# Reading a nanobody's interface with a Lactobacillaceae hydrolase

The target is a hydrolase from Lactobacillaceae: MADKVVAHPLITIANIIWSFNPLTHLPQVLLVKRAYPPFEGHWALPETLLWRDESADAACIRLIKDKIGVRLSNSATEQLATFTDPDRVSGERALAIAYMTFLPTMPQLRAGYGATEVGWFSRLSVKSC

The starting nanobody (VHH), numbered sequentially along its chain, is: QVQLQESGGGLVQAGGSLRLSCAASGSILSENAVGWYRQAPGKEREFVAGILINGRTYYADSVKGRFTISRDNAKNTVYLQMNSLKPEDTAVYYCAVPLFVIAGLNPFRRRLMAYWGQGTQVTVSS

Predicted starting complex, target first:
């Protein structure tokens, strides 16, 4: 009986944002340093909560503007995956919708709400890049 | 390239104690979550203990109450104090750091670990 309760989950939008470094031609992923729990102080994928009255696509565009300070007008964004395991967030029922976004030109970055730093990371260049 | 280096392994009798150290150049251990993993012969690498930047700790059930993870940011070093050791604790122990975290996911999932040390052998004799 307990297993038949209808879910009312929180929904988060996470975004794998990548571009090519114009000098090295290597792919780099955009990370933010989180200002608040969970994982304050950690480098993380940009994410936001879905608002009641917006689509996930709209939330993805809002996420990039709010967290990174970049307005998407010509960017390619695609829904990549949905993560639904009941235990993925401790103490809370939450789904995550992951997007992939390619930025054809590396923009100048500024940290937005909820982030203290933002930066581009390559797989091989983890430190003081 | 990031280098993590474990030390402090060795041979110890059951019931004994060892302290493992994980060291790195730079600030990678103070600026990231850090995990300890172990791999016994013929088995997959398994999570042992982890510590977040804010000091919150996590332990595998098999080591709770016996192992303690800690961090010394001034020395850029993470420790694993292992007490009441059992023969089942025999393994190569690795420290590891994730490239990034995803809110709402366990940051110590093995597949999120991007940087690994070379490992230190711990052998517990009965």
């Amino acid at each position: 009986m307990a297993d038949k309760v209808v879910a009312h989950p929180l929904i988060t939008i996470a975004n794998i944002i990548w571009s090519f470094n114009p000098l090295t031609h290597l792919p780099q992923v955009l990370l933010v340093k989180r200002a608040y729990p969970p994982f304050e102080g950690h480098w993380a994928l940009p994410e936001t909560l879905l608002w009641r009255d917006e689509s996930a696509d709209a939330a993805c565009i809002r996420l990039i503007k709010d967290k990174i300070g970049v307005r998407l007008s010509n960017s390619a964004t695609e829904q990549l995956a949905t993560f639904t395991d009941p235990d993925r967030v401790s103490g809370e029922r939450a789904l995550a919708i992951a997007y992939m976004t390619f930025l054809p030109t590396m923009p100048q970055l500024r940290a937005g709400y909820g982030a203290t730093e933002v930066g581009w990371f390559s797989r091989l260049s983890v430190k003081s890049c | 390239q990031v280098q993590l280096q474990e030390s402090g392994g060795g041979l110890v009798q059951a019931g004994g104690s060892l302290r493992l150290s994980c060291a790195a150049s730079g600030s990678i251990l103070s600026e990231n979550a850090v995990g300890w993993y172990r791999q016994a012969p013929g088995k997959e690498r398994e999570f042992v203990a982890g510590i977040l930047i804010n000091g919150r700790t996590y332990y595998a059930d098999s080591v709770k109450g016996r192992f303690t993870i800690s961090r010394d940011n001034a020395k850029n070093t993470v420790y694993l104090q292992m007490n009441s050791l059992k023969p089942e604790d025999t393994a190569v122990y690795y420290c590891a750091v994730p490239l990034f975290v995803i809110a709402g996911l366990n940051p110590f999932r093995r597949r999120l670990m991007a940087y690994w040390g070379q490992g230190t052998q711990v052998t517990v004799s009965s």

All structures and binding outcomes here are computed predictions, and none has been checked by experiment.

## CDR2 and the flanks of CDR3

The first variant replaces L with Q at position 99, in CDR3, where the leucine only grazes target L31, W43 and V126. It scores about level with the parent sequence, meaning the best design so far, and is not kept. The pose shifts, and the glutamine hydrogen-bonds to the backbone of target R123 and S125. Binder Q99 and F100 both meet target L124, while binder R109 gains a salt bridge to target D85. These additions bring no clear predicted benefit.

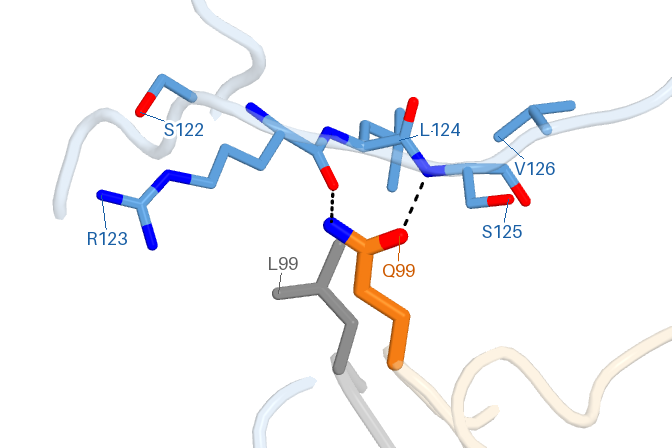
L to Q at position 99, with the old side chain in gray, the new one in orange and target S122 to V126 in blue. Dashes in these pictures mark polar contacts in a single prediction; the text follows the consensus of the predictions, so the two can differ.

In CDR2, binder L52 rests against target F39 and H42. With L to E at position 52, the nanobody is less likely to bind, by the model. It cannot be placed with confidence, probably because a carboxylate is costly to strip of water and covers these rings less well than leucine.

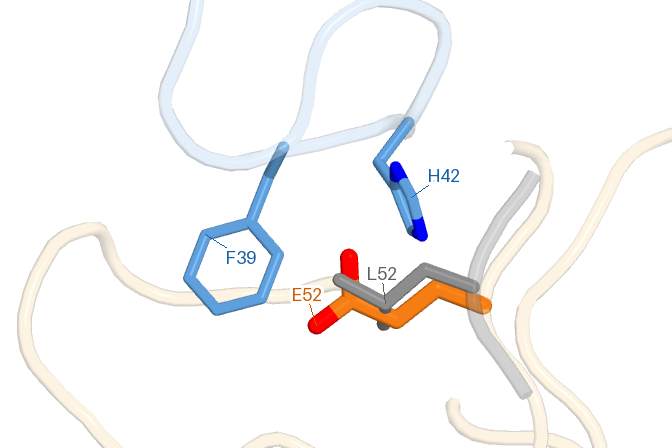
L to E at position 52, beside target F39 and H42.

Next comes Y to V at position 115, at the far end of CDR3, where the tyrosine leans on target V126. The variant scores much like the parent sequence, which stays in place. Valine makes no lasting contact with the target, so the tyrosine's contact seems to contribute little.

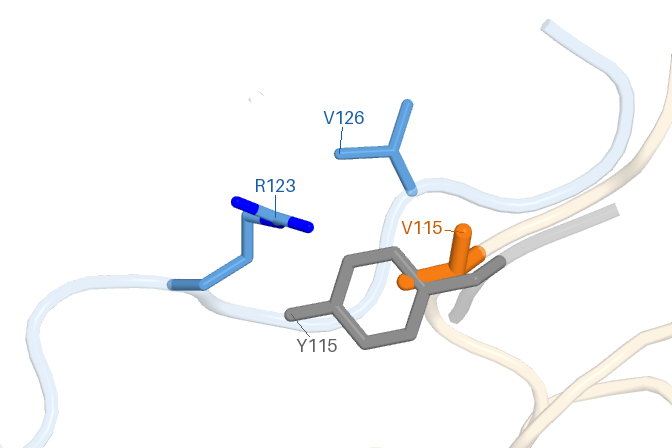
Y to V at position 115, with target R123 and V126.

One variant pairs N to M at position 32 with Y to D at position 115. Binder N32, in CDR1, has no consistent target contact, and Y115 touches target V126. The pair scores below the parent sequence and has no reliable placement. Since valine is tolerated at 115, losing the ring is an unlikely explanation by itself; the new charge or the methionine could be responsible.

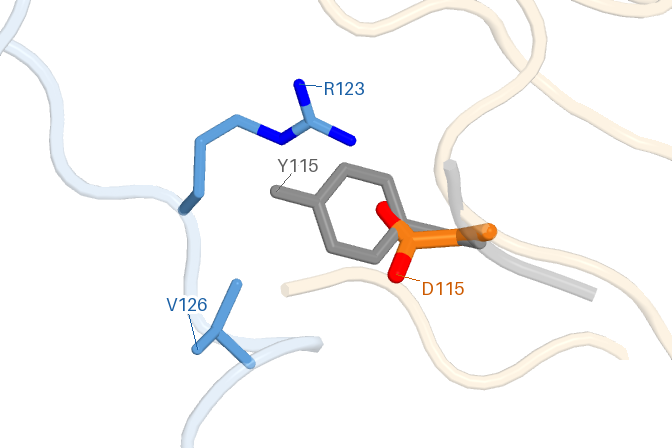
Y to D at position 115, with target R123 and V126.

Binder G104, in the middle of CDR3, brushes target F39, R88 and V89. Replacing G with T at position 104 makes binding less likely, by the model, and leaves the arrangement of the complex uncertain. A branched side chain may lack room here, or the loop may need a backbone conformation that glycine adopts more easily.

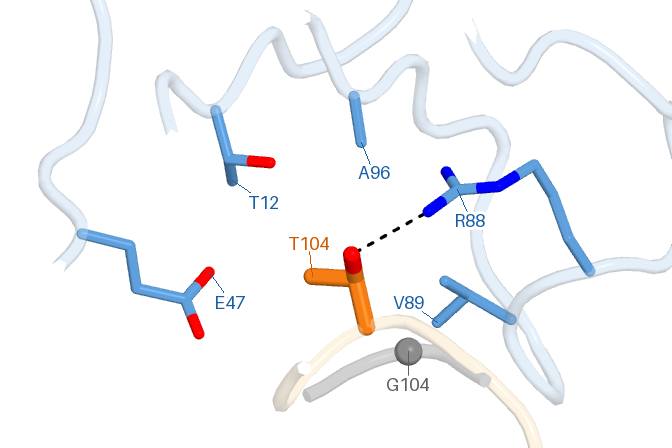
G to T at position 104, among target T12, E47, R88, V89 and A96.

Back in CDR2, I to P at position 53 alters a residue that both lies against target H42 and hydrogen-bonds to it through the binder backbone. This variant scores below the parent sequence, with no dependable pose. Proline lacks an amide hydrogen and restricts the main chain, so it plausibly disturbs that bond or the shape of the loop.

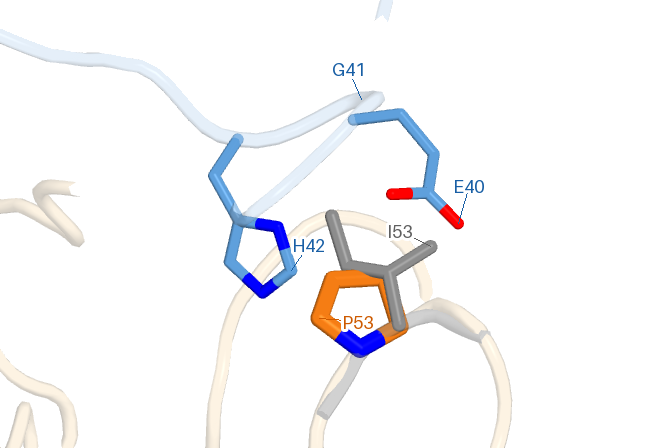
I to P at position 53, overlaid on the parent sequence's pose near target E40, G41 and H42.

Its neighbor, binder N54, hydrogen-bonds to target E40. After N to Y at position 54, the nanobody is about as likely to bind as before, by the model, and the replacement is set aside. The tyrosine lies against E40 instead, suggesting that the hydrogen bond is dispensable or that packing makes up for it.

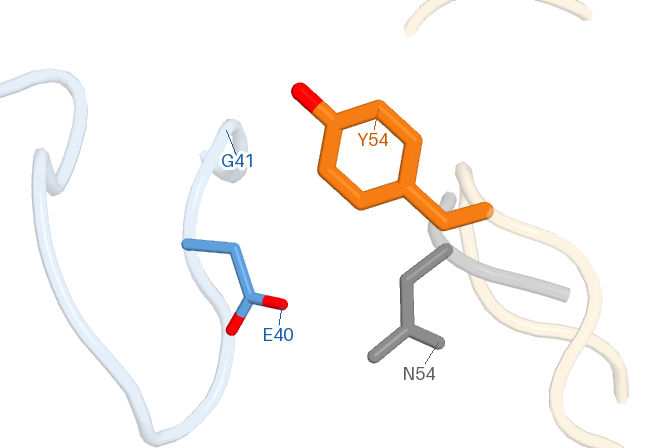
N to Y at position 54, beside target E40 and G41.

## CDR3 against target F39 to L45

The next variant combines V to F at position 101 with A to L at position 103. Binder V101 nestles among target F39, H42 and A44, and its backbone hydrogen-bonds to the backbone of W43 and L45. Binder A103 lightly contacts target R34, P38, F39, E47 and R88. Together the replacements score below the parent sequence, and no convincing complex emerges. A phenyl ring at 101 could push the paired backbones apart, although its effect cannot be separated from the leucine's.

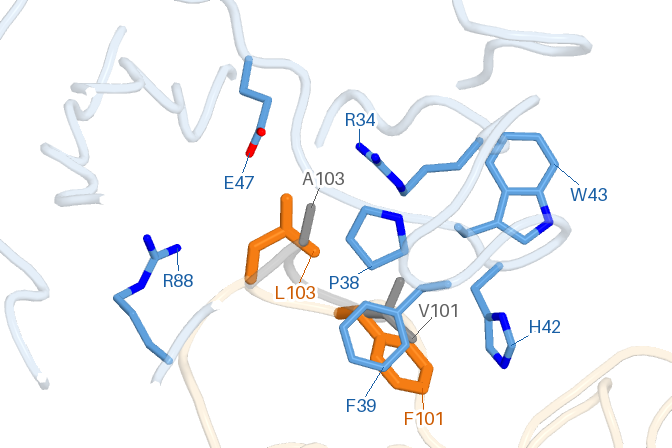
V to F at position 101 and A to L at position 103, with target R34, P38, F39, H42, W43, E47 and R88.

Binder F100 sits against target L31 and L45. F to W at position 100 gives a variant that is less likely to bind, by the model. Its placement is uncertain, but the larger indole, with its polar NH, may fit these two leucines less well than a phenyl ring does.

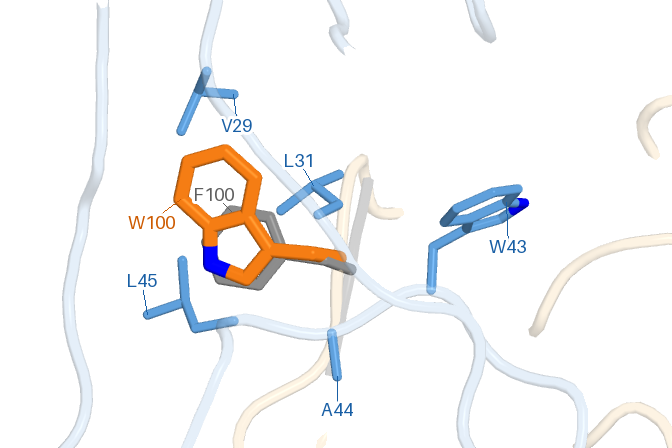
F to W at position 100, among target V29, L31, W43, A44 and L45.

P to E at position 107 arrives with Y to R at position 115. The proline contacts target F39, and the tyrosine target V126. The result scores below the parent sequence and cannot be positioned reliably. Glutamate would put a charge by F39 and remove a constraint on the loop, which could explain the drop, but the arginine may also contribute.

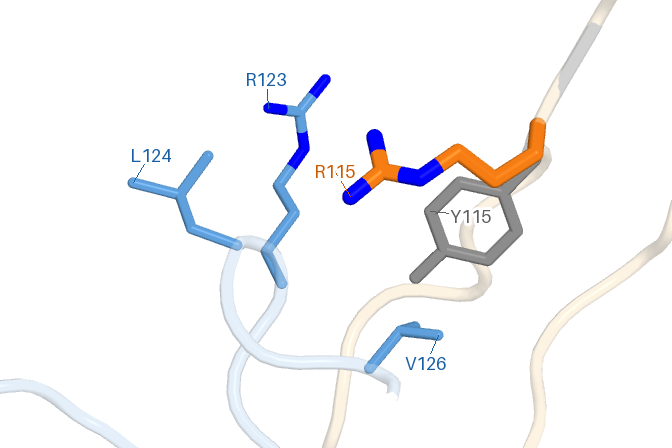
Y to R at position 115, overlaid on the parent sequence's pose near target R123, L124 and V126.

## The hydrophobic surface at target L31, L45 and F83

Another variant carries N to K at position 54 and L to V at position 105. The asparagine hydrogen-bonds to target E40, while the leucine skims target F39 and R88. This variant scores above the parent sequence, and both replacements are carried forward. Binder K54 lies against target E40, V105 meets target F83, and the backbone of binder G104 gains a hydrogen bond to target R88. Lysine may suit its acidic neighbor, although no salt bridge is seen, and the shorter valine may let CDR3 settle more closely. Neither can be credited alone.

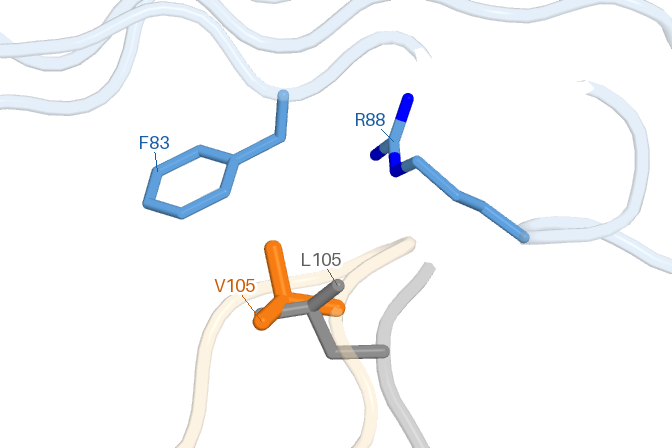
L to V at position 105, with target F83 and R88.

On this new parent sequence, L to W at position 99 is combined with I to F at position 102. The leucine has only glancing contacts with target V29, L31, W43, F121 and S122, and the isoleucine rests on target L45. By the model, the combination is less likely to bind. No trustworthy pose results; either aromatic ring might crowd the closely fitted binder residues between them, F100 and V101.

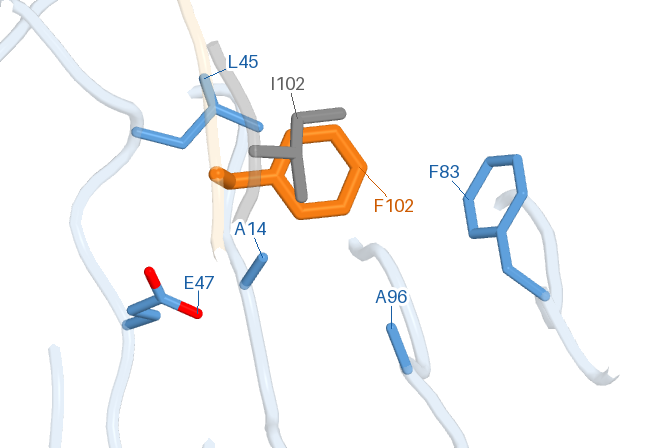
I to F at position 102, among target A14, L45, E47, F83 and A96.

Binder F100 now contacts target A44 as well as L31 and L45. With F to L at position 100, the variant scores far below the parent sequence and has no well-defined placement. Leucine is hydrophobic too, but probably cannot cover the surface that the flat ring does. Taken with the tryptophan result on the earlier parent sequence, this suggests a site that selects for size and shape.

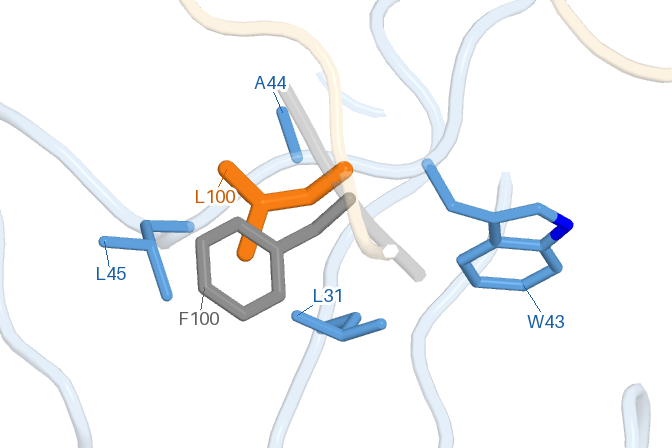
F to L at position 100, overlaid on the parent sequence's pose with target L31, W43, A44 and L45.

## The target's C-terminal segment and the patch around E47

L to Q at position 99 is now tried with K54 and V105 present, the leucine still making only faint contact with target V29, L31, W43, F121 and S122. The variant is more likely to bind, by the model, and becomes the parent sequence. The glutamine touches target L124 and hydrogen-bonds to the backbone of S125. Elsewhere, binder A103 settles against target E47, and the bond from binder G104 to target R88 is lost.

An amide can satisfy exposed backbone groups as leucine cannot, which may help. Yet the same replacement reaches S125 in the starting nanobody without benefit, so its value appears to depend on the rest of the binder, in a way the contacts do not fully explain.

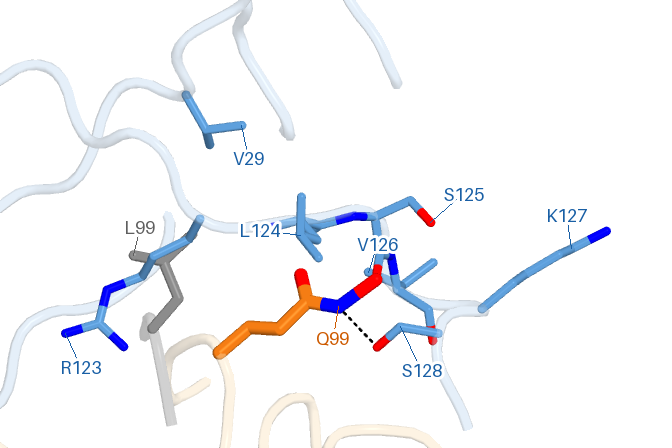
L to Q at position 99, with target V29 and R123 to S128.

A to K at position 103 lengthens the small side chain lying against target E47. The variant scores above the parent sequence, and the lysine is kept. It makes a backbone hydrogen bond to target T12 and lies along target P38 and E47, while binder N106 gains contact with target D87. The lysine also comes close to the positive charge of target R34. Presumably the added packing, the hydrogen bond and the nearby acidic E47 outweigh that repulsion.

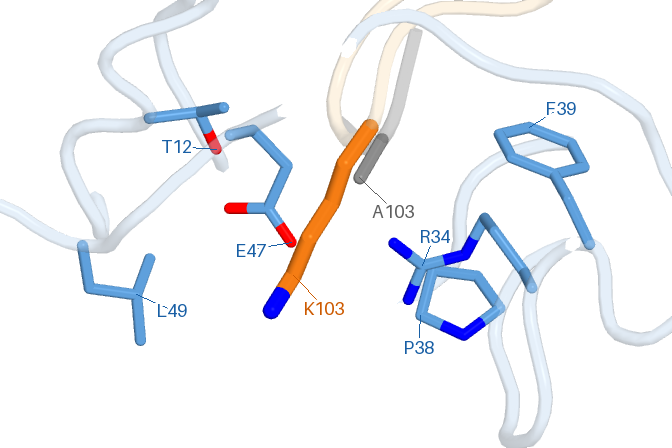
A to K at position 103, among target T12, R34, P38, F39, E47 and L49.

In this parent sequence, binder Q99 rests against target R123. Q to L at position 99 restores the starting residue, and the nanobody becomes far less likely to bind, by the model. The complex is no longer confidently placed. Glutamine thus seems to matter once the other replacements are present, although its contact with R123 hardly accounts for so large an effect.

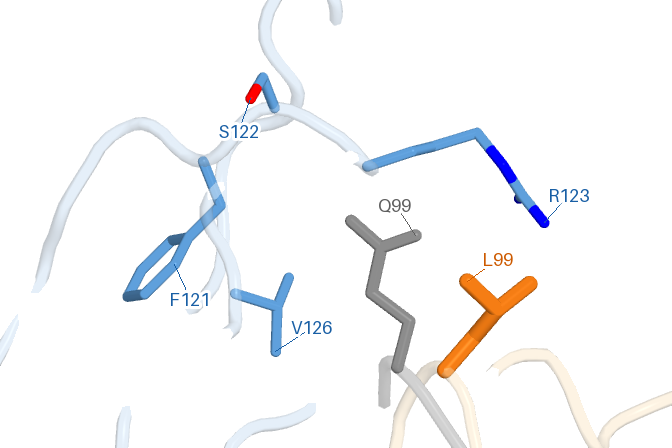
Q to L at position 99, overlaid on the parent sequence's pose near target F121, S122, R123 and V126.

## The interface as a whole

The best design overall carries N to K at position 54, L to Q at position 99, A to K at position 103 and L to V at position 105. It scores far above the starting nanobody, though its interface is predicted with only moderate confidence.

Its sequence is: QVQLQESGGGLVQAGGSLRLSCAASGSILSENAVGWYRQAPGKEREFVAGILIKGRTYYADSVKGRFTISRDNAKNTVYLQMNSLKPEDTAVYYCAVPQFVIKGVNPFRRRLMAYWGQGTQVTVSS

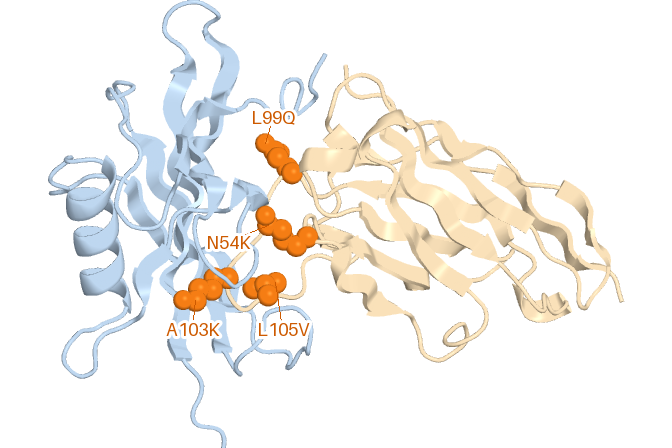
The whole final complex, with the target in pale blue, the binder in pale orange and the side chains that differ from the start as orange spheres.

The predictions favor a closely fitted hydrophobic core in CDR3: phenylalanine at 100 against target L31, A44 and L45, valine at 101 with its backbone paired to target W43 and L45, and isoleucine at 102 against target L45 and F83. Nonpolar binder L52, I53 and P107 cover target F39 and H42. Binder Y58 and F108 touch target V89, and binder R109 forms a salt bridge with target D85, although no variant tests those three positions.

Around that core, the model prefers glutamine at 99 in the company of the other replacements, lysine at 103 beside target E47, glycine at 104, and lysine at 54 together with valine at 105. Position 115 tolerates valine, at least in the starting nanobody. The predictions argue against glutamate at 52, proline at 53, threonine at 104 and either a larger or a smaller side chain at 100. Less certainly, because the evidence comes from paired replacements, they also discourage charges at 107 and 115 and bulky aromatic rings at 99, 101 and 102.